The target is a ferroxidase from Tremellomycetes, possibly a single domain of it: MTTEEYERVSERDMDTLHENLEILCEDFGQGDWEVEYSSGVMNLTIPSHGTYVINKQPPNQQIWISSPVSGPSRFDYVGSEEEGRWVHHRRPEVKLGELLDSEMREILSSEGVDGKEWAGTGLR

The starting binder is a nanobody of 121 residues: QVQLVESGGGLVQAGGSLRLSCAASGYTSSIVSIGWFRQAPGKEREGVAAMFLKGGRALYADSVKGRFTISRDKGKNTVYLQMDSLKPEDTATYYCAAERLLSPDEFEEQWGQGTQVTVSS

Structure prediction before any mutation:
Amino acid sequence: MTTEEYERVSERDMDTLHENLEILCEDFGQGDWEVEYSSGVMNLTIPSHGTYVINKQPPNQQIWISSPVSGPSRFDYVGSEEEGRWVHHRRPEVKLGELLDSEMREILSSEGVDGKEWAGTGLR
Amino acid sequence: QVQLVESGGGLVQAGGSLRLSCAASGYTSSIVSIGWFRQAPGKEREGVAAMFLKGGRALYADSVKGRFTISRDKGKNTVYLQMDSLKPEDTATYYCAAERLLSPDEFEEQWGQGTQVTVSS
């Protein structure tokens, strides 16, 4: 994909993720969860579990994550700009949105919070 | 170096079960995930199941959800694939693969030699 295409899809999806993680922190967090996104790097701090770092990696046209739950992973954009999804670089069955959704719901459950009303990350 | 050895393949009738093992040895602390792939004759290799070793989270291809379970021995570097309700279309060579983190921005994948699974009708 071109650099311009990568910048469009990655920024769109990072903005979507940021918005939904803000909702997670405000509506379902324990008052001390925090998310911020600046200069292509997103930090989600969950004191009981640690900090997620989710960043754009333009040289590889990827999104990278460092999860306190699952460790480091990197994702390629696969498909058209409008229908594609972020797929784990080595594990084709693993999608970024599904992974983050499941990890967040697991964390909420472990803290006794029913997160069913949280719509998820918004990523496919 | 990491080495992966699969075992547990064989011949089974449809509806039956098999349990595959993937034993990792060597510098296994560098492994971040272990997954199973399969390849049938004349077909492309496909991902089946994966486990992130930190936290033990498992993910599955849609074609095997509810039938296959990936698991790990506590304190061991062995990952299992429990395959239940097997179908003839599950016939393939099954490969174990480990993704390793060599440096903050360098990943490498190690593959096993594969184990044959044949499901007869």
């Amino acid at each position: 994909m071109t650099t311009e295409e990568y910048e469009r899809v990655s920024e769109r999806d990072m903005d979507t993720l940021h918005e939904n993680l803000e909702i997670l922190c405000e509506d379902f967090g324990q008052g001390d969860w925090e998310v911020e996104y600046s200069s292509g790097v997103m930090n989600l701090t969950i004191p009981s579990h640690g900090t997620y770092v989710i960043n754009k990696q333009p040289p590889n046209q990827q999104i990278w994550i460092s999860s306190p739950v699952s460790g480091p992973s990197r994702f390629d954009y696969v498909g058209s700009e409008e229908e594609g999804r972020w797929v784990h670089h080595r594990r084709p069955e693993v999608k970024l949105g599904e992974l983050l959704d499941s990890e967040m719901r697991e964390i909420l459950s472990s803290e006794g919070v029913d997160g069913k009303e949280w719509a998820g990350t918004g990523l496919r | 170096q990491v080495q992966l050895v699969e075992s547990g393949g064989g011949l089974v009738q449809a509806g039956g079960s098999l349990r595959l093992s993937c034993a990792a040895s060597g510098y296994t602390s560098s492994i971040v995930s272990i997954g199973w792939f399969r390849q049938a004759p004349g077909k492309e290799r496909e991902g089946v199941a994966a486990m992130f070793l930190k936290g033990g989270r498992a993910l599955y291809a849609d074609s095997v959800k509810g039938r296959f379970t990936i698991s790990r021995d506590k304190g061991k570097n062995t990952v299992y694939l429990q395959m239940d309700s097997l179908k003839p279309e599950d016939t393939a060579t099954y490969y174990c693969a480990a993704e390793r983190l060599l440096s903050p921005d360098e990943f490498e994948e190690q593959w096993g030699q594969g184990t044959q699974v044949t499901v007869s009708s």

Residues are numbered sequentially along each chain, with no antibody numbering scheme. All structures and effects described here are computed, and none has been confirmed by experiment.

The site on the target includes a loop from Arg90 to Val94, another from Ser67 to Gly71, the strand residues Trp64, Pro72, Arg74 and His88, and a helical surface bearing Leu99, Ser102 and Glu106. The nanobody meets it with its three binding loops, CDR1, CDR2 and CDR3, and part of its framework.

## Phe52 to Tyr

In CDR2, the binder's Phe52 rests against the target's Ser70, His88, Val94 and Leu99. What happens on changing phenylalanine 52 to tyrosine?

The mutation is predicted to be severely damaging, and the variant has no reliable binding pose. Tyrosine adds only a hydroxyl, so a likely explanation is that this partly hydrophobic pocket lacks room or a partner for it.

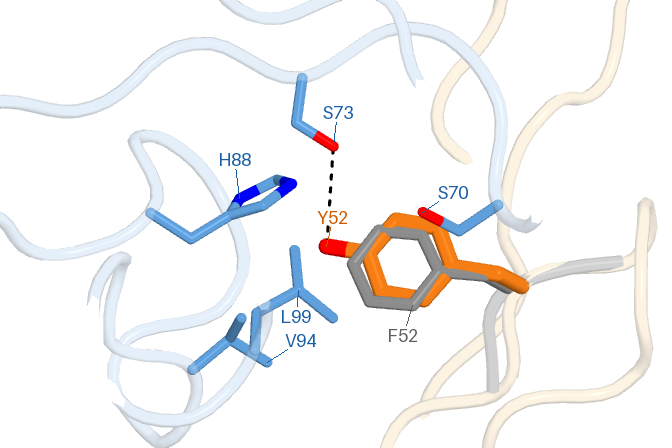
Phenylalanine 52 to tyrosine near the target's Ser70, His88, Val94 and Leu99, with the old side chain gray, the new one orange and target residues blue. Only one of the repeated predictions is pictured each time, with dashes for its possible hydrogen bonds; a bond that most other predictions lack is treated as absent in the text.

## Lys54 to Pro

Further along CDR2, Lys54 lies against the target's Val69 and Ser70. How does lysine 54 to proline fare?

This change is predicted to be highly damaging, leaving the placement of the binder uncertain. Proline removes the long side chain and restricts the backbone, which may distort the loop that also carries Phe52.

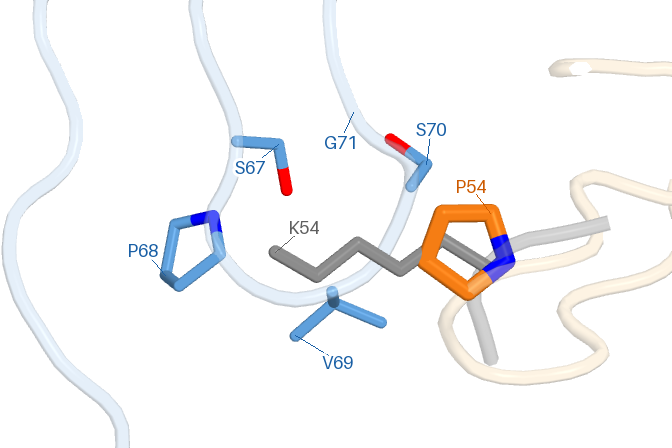
Lysine 54 to proline beside the target's Pro68, Val69 and Ser70.

## Glu109 to Asp

The binder's Glu109, in CDR3, lies along the target's Arg90 and forms salt bridges with both Arg90 and Arg91. What does glutamate 109 to aspartate do?

It is predicted to be very damaging, and no dependable complex emerges. Aspartate keeps the charge but is one carbon shorter, so it may fail to reach the arginines.

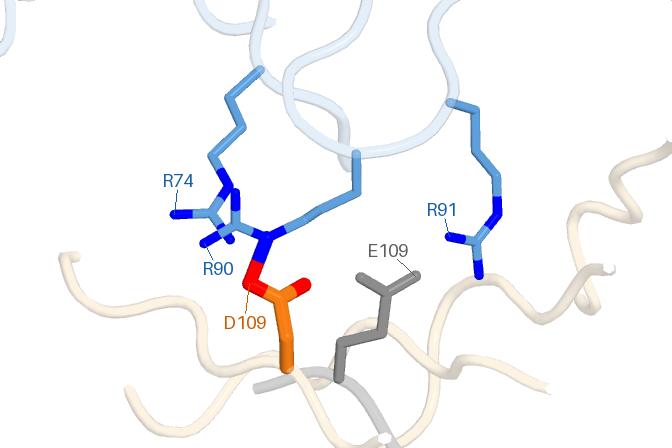
Glutamate 109 to aspartate with the target's Arg74, Arg90 and Arg91.

## Ile34 to Tyr

In CDR1, Ile34 only grazes the target's Arg91. What follows from isoleucine 34 to tyrosine?

The mutation is predicted to be strongly advantageous, and this variant becomes the best design so far. The backbone of Tyr34 hydrogen-bonds to the target's Arg91, and the binder's Leu59 picks up contact with the target's Leu99. Meanwhile, the binder's Val32 leaves the target's Pro72, and its Ala97 loses a backbone hydrogen bond to Arg91. Since the new bond uses the backbone, the ring may act indirectly, by adjusting how the nanobody sits.

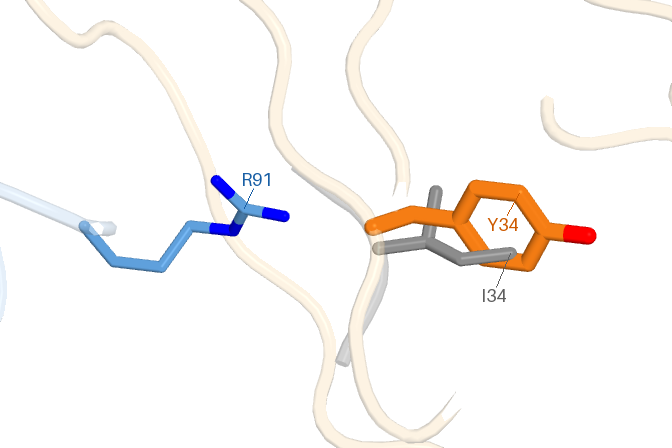
Isoleucine 34 to tyrosine next to the target's Arg91.

## Gly35 to Asp

The binder's neighboring Gly35 is also barely in contact with the target's Arg91. What is the effect of glycine 35 to aspartate?

A severely damaging effect is predicted, with no trustworthy pose. An acid near an arginine can look attractive, but glycine often occupies places with no room for a side chain, and that may be the case here.

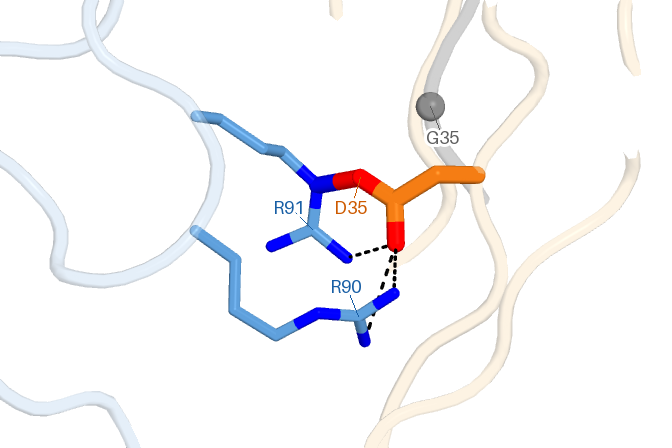
Glycine 35 to aspartate near the target's Arg90 and Arg91.

## Tyr34 to Trp

The binder's Tyr34 now makes a backbone hydrogen bond to the target's Arg91. How does the design respond to tyrosine 34 to tryptophan?

The swap is predicted to be highly damaging, and the binder no longer docks convincingly. Tyrosine outperforms both the smaller isoleucine and the larger tryptophan, which suggests a space that suits one aromatic ring but not a fused pair.

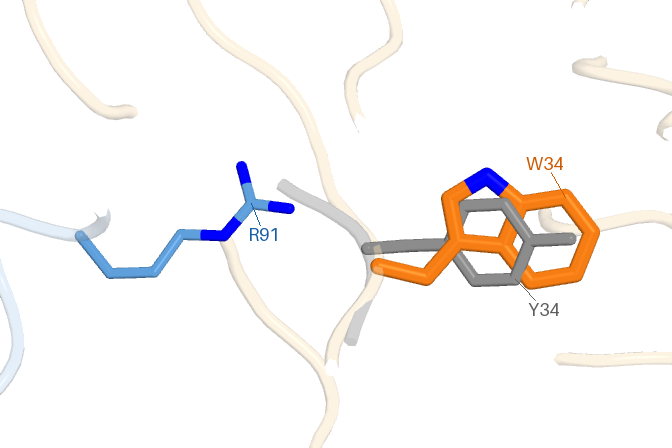
Tyrosine 34 to tryptophan beside the target's Arg91.

## Phe52 to Thr

The binder's Phe52 still sits among the target's Ser70, His88, Val94 and Leu99. What comes of phenylalanine 52 to threonine?

This is predicted to be very damaging, with no reliable pose. Threonine probably leaves much of the pocket empty. Together with the tyrosine result, it points to a need for a nonpolar side chain close to phenylalanine in size.

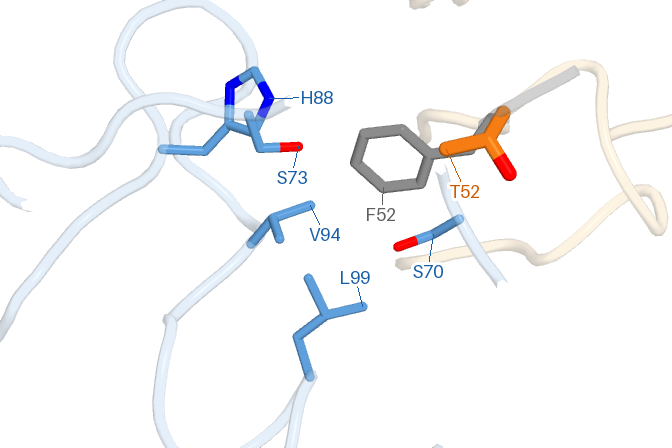
Phenylalanine 52 to threonine, with the variant laid onto the earlier design's pose, near the target's Ser70, His88, Val94 and Leu99.

## Glu109 to Met

In the best design so far, Glu109 lies against the target's Arg90 and forms a salt bridge with Arg91. What happens with glutamate 109 to methionine?

The prediction is a severely damaging change, and the complex cannot be modelled with confidence. Methionine is long enough to reach but cannot form a salt bridge, so length alone seems insufficient.

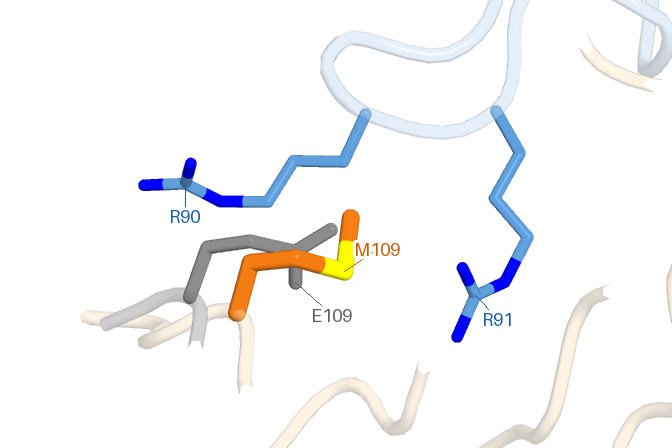
Glutamate 109 to methionine with the target's Arg90 and Arg91.

## Asp105 to Thr

In CDR3, Asp105 leans on the target's Trp64. How does aspartate 105 to threonine compare?

The mutation is predicted to be damaging. Thr105 still touches Trp64, and the binder's Val32 regains contact with the target's Pro72, so the contacts do not explain the decline. Threonine's branched side chain may suit the shape of the loop less well.

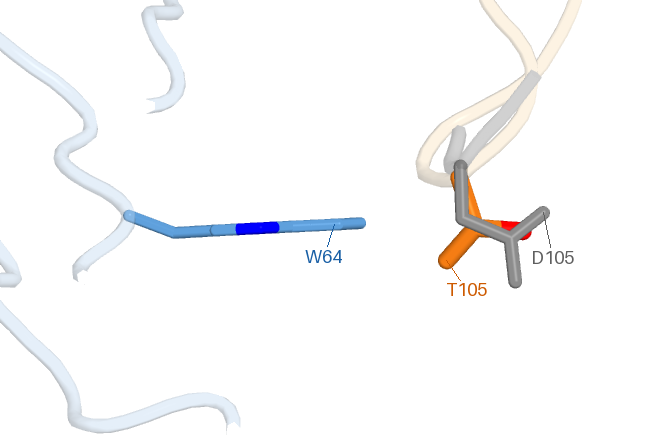
Aspartate 105 to threonine beside the target's Trp64.

## Glu99 to Asp

The binder's Glu99, also in CDR3, rests against the target's Arg90. What does glutamate 99 to aspartate bring?

It is predicted to be highly damaging, and the variant finds no convincing pose. The charge is unchanged, so the shorter side chain may lose its hold on Arg90 or put the acid in an awkward place.

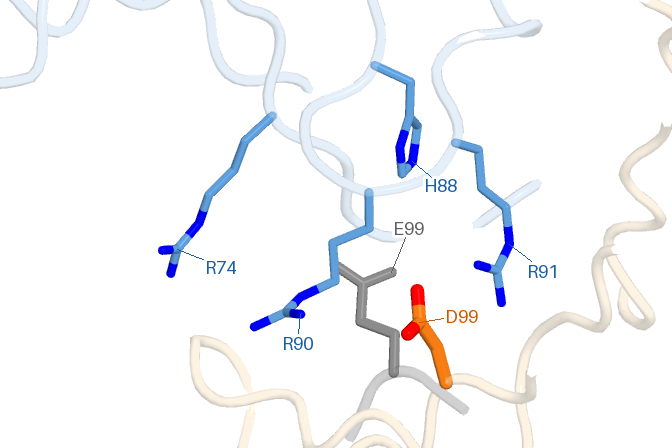
Glutamate 99 to aspartate near the target's Arg74, His88, Arg90 and Arg91.

## Leu101 to Tyr

In CDR3, Leu101 just brushes the target's Pro72. What is the result of leucine 101 to tyrosine?

The change is predicted to be advantageous, and it is carried forward alongside Tyr34. Tyr101 packs against Pro72, although the binder's Asp105 eases away from the target's Trp64. Aromatic rings stack well on proline, which plausibly accounts for the gain.

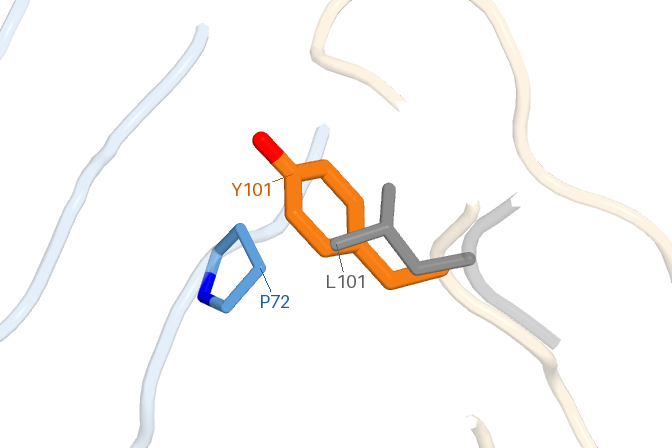
Leucine 101 to tyrosine next to the target's Pro72.

## Ala98 to Ile

Near the start of CDR3, Ala98 makes only marginal contact with the target's Arg91. How does alanine 98 to isoleucine turn out?

A very damaging effect is predicted, and the pose becomes unreliable. The bulkier, branched side chain may crowd the base of the loop. Light contact with the target need not mean there is space to fill.

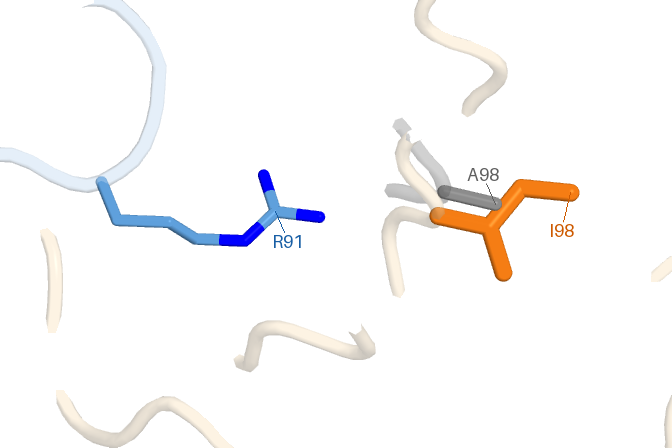
Alanine 98 to isoleucine near the target's Arg91.

## Phe107 to Leu

In CDR3, Phe107 lies against both Pro72 and Arg74 of the target. What follows from phenylalanine 107 to leucine?

This mutation is predicted to be severely damaging. Leu107 keeps the contact with Arg74 but loses Pro72, and the binder's Ala50 stops packing against the target's Glu93. A flat ring can span a proline and an arginine, and leucine apparently cannot cover the same surface.

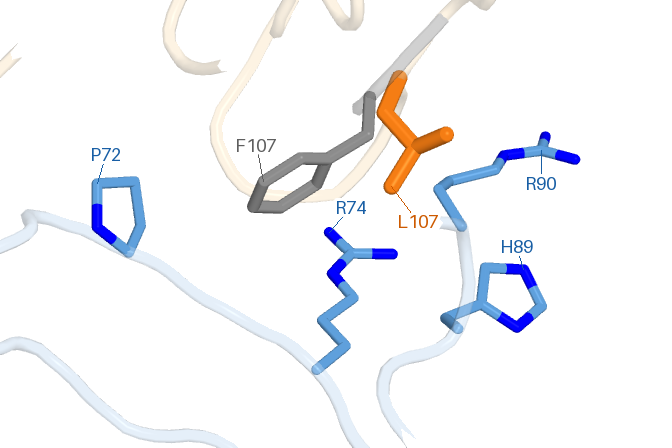
Phenylalanine 107 to leucine with the target's Pro72, Arg74 and Arg90.

## Leu59 to Phe

In CDR2, Leu59 sits against the target's Val94. What does leucine 59 to phenylalanine do?

The swap is predicted to be advantageous and joins Tyr34 and Tyr101 in the best design so far. Phe59 contacts the target's Glu93, Val94 and Leu99. The binder's Val48 gains a backbone hydrogen bond to Glu93, while its Ala50 loses its backbone bond and packing there. The larger ring probably covers the hydrophobic patch more fully.

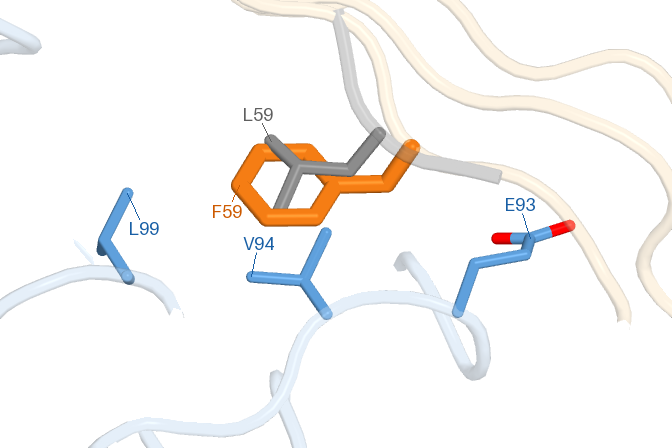
Leucine 59 to phenylalanine beside the target's Glu93, Val94 and Leu99.

## Asp105 to Asn

The binder's Asp105 now scarcely reaches the target's Trp64. What is the effect of aspartate 105 to asparagine?

The mutation is predicted to be tolerated, with essentially no change, and the best design so far keeps its aspartate. Asn105 is just as lightly engaged with Trp64. Asparagine preserves the shape that threonine alters, so shape may matter more than charge here, though the two are tested in different backgrounds.

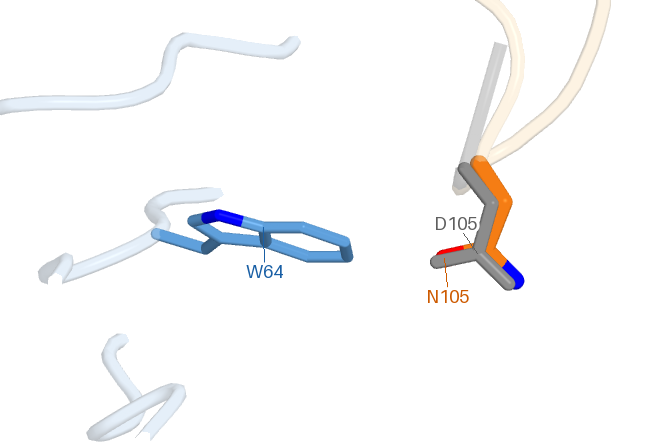
Aspartate 105 to asparagine near the target's Trp64.

## Glu109 to Gln

The binder's Glu109 retains its packing against the target's Arg90 and its salt bridge with Arg91. How does glutamate 109 to glutamine fare?

It is predicted to be highly damaging. Gln109 still lies against Arg90, but a hydrogen bond to Arg91 replaces the salt bridge. The binder's Tyr34 and Val48 lose their backbone bonds to the target, and its Phe52 loses the target's Leu99, while its Ala50 regains contact with the target's Glu93. Taken with aspartate and methionine, this suggests that the position needs both the length and the charge of glutamate.

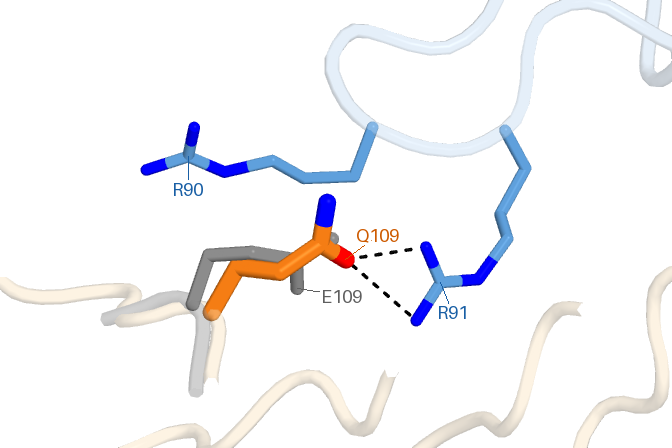
Glutamate 109 to glutamine with the target's Arg90 and Arg91.

## The resulting design

The best design overall combines isoleucine 34 to tyrosine, leucine 59 to phenylalanine and leucine 101 to tyrosine. It is predicted to be far better than the start, with a confidently modelled interface.

Its sequence is: QVQLVESGGGLVQAGGSLRLSCAASGYTSSIVSYGWFRQAPGKEREGVAAMFLKGGRAFYADSVKGRFTISRDKGKNTVYLQMDSLKPEDTATYYCAAERYLSPDEFEEQWGQGTQVTVSS

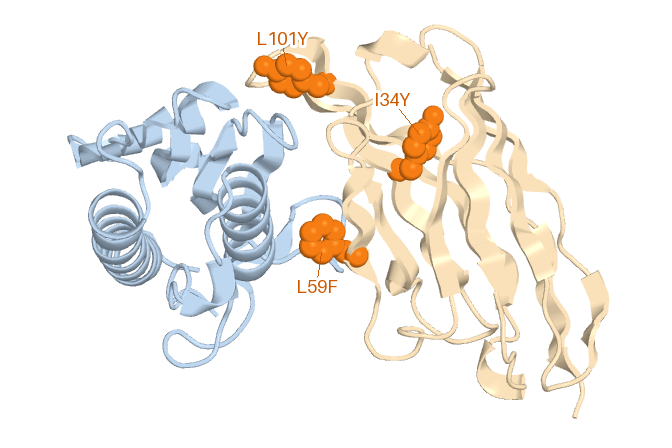
The whole final complex, with the target pale blue, the binder pale orange and the side chains that differ from the start as orange spheres.

## What this target wants

The predictions favor a binder built around the target's loop from Arg90 to Val94. Arg91 takes backbone hydrogen bonds from the binder's Ser33, Tyr34 and Ala97, and Glu93 takes them from its Val48 and Ala49. Beside the target's Arg90 and Arg91, glutamate is preferred at binder positions 99 and 109. Shortening either is predicted to be costly, as is removing the charge at 109.

Aromatic rings are favored on either side of that loop. The binder's Phe52 and Phe59 cover the target's Val94 and Leu99, while its Tyr101 and Phe107 cover Pro72, with Phe107 also reaching Arg74. Tyrosine is the best of the residues tried at binder position 34. The binder's Lys54 holds the target's Pro68 to Ser70, and its Arg57 pairs with the target's Glu106, although Arg57 is never varied.

In the binder, the predictions argue against added bulk at Gly35 and Ala98, tryptophan at 34, tyrosine or threonine at 52, proline at 54 and leucine at 107. Position 105 accepts asparagine in place of aspartate, but threonine is disfavored.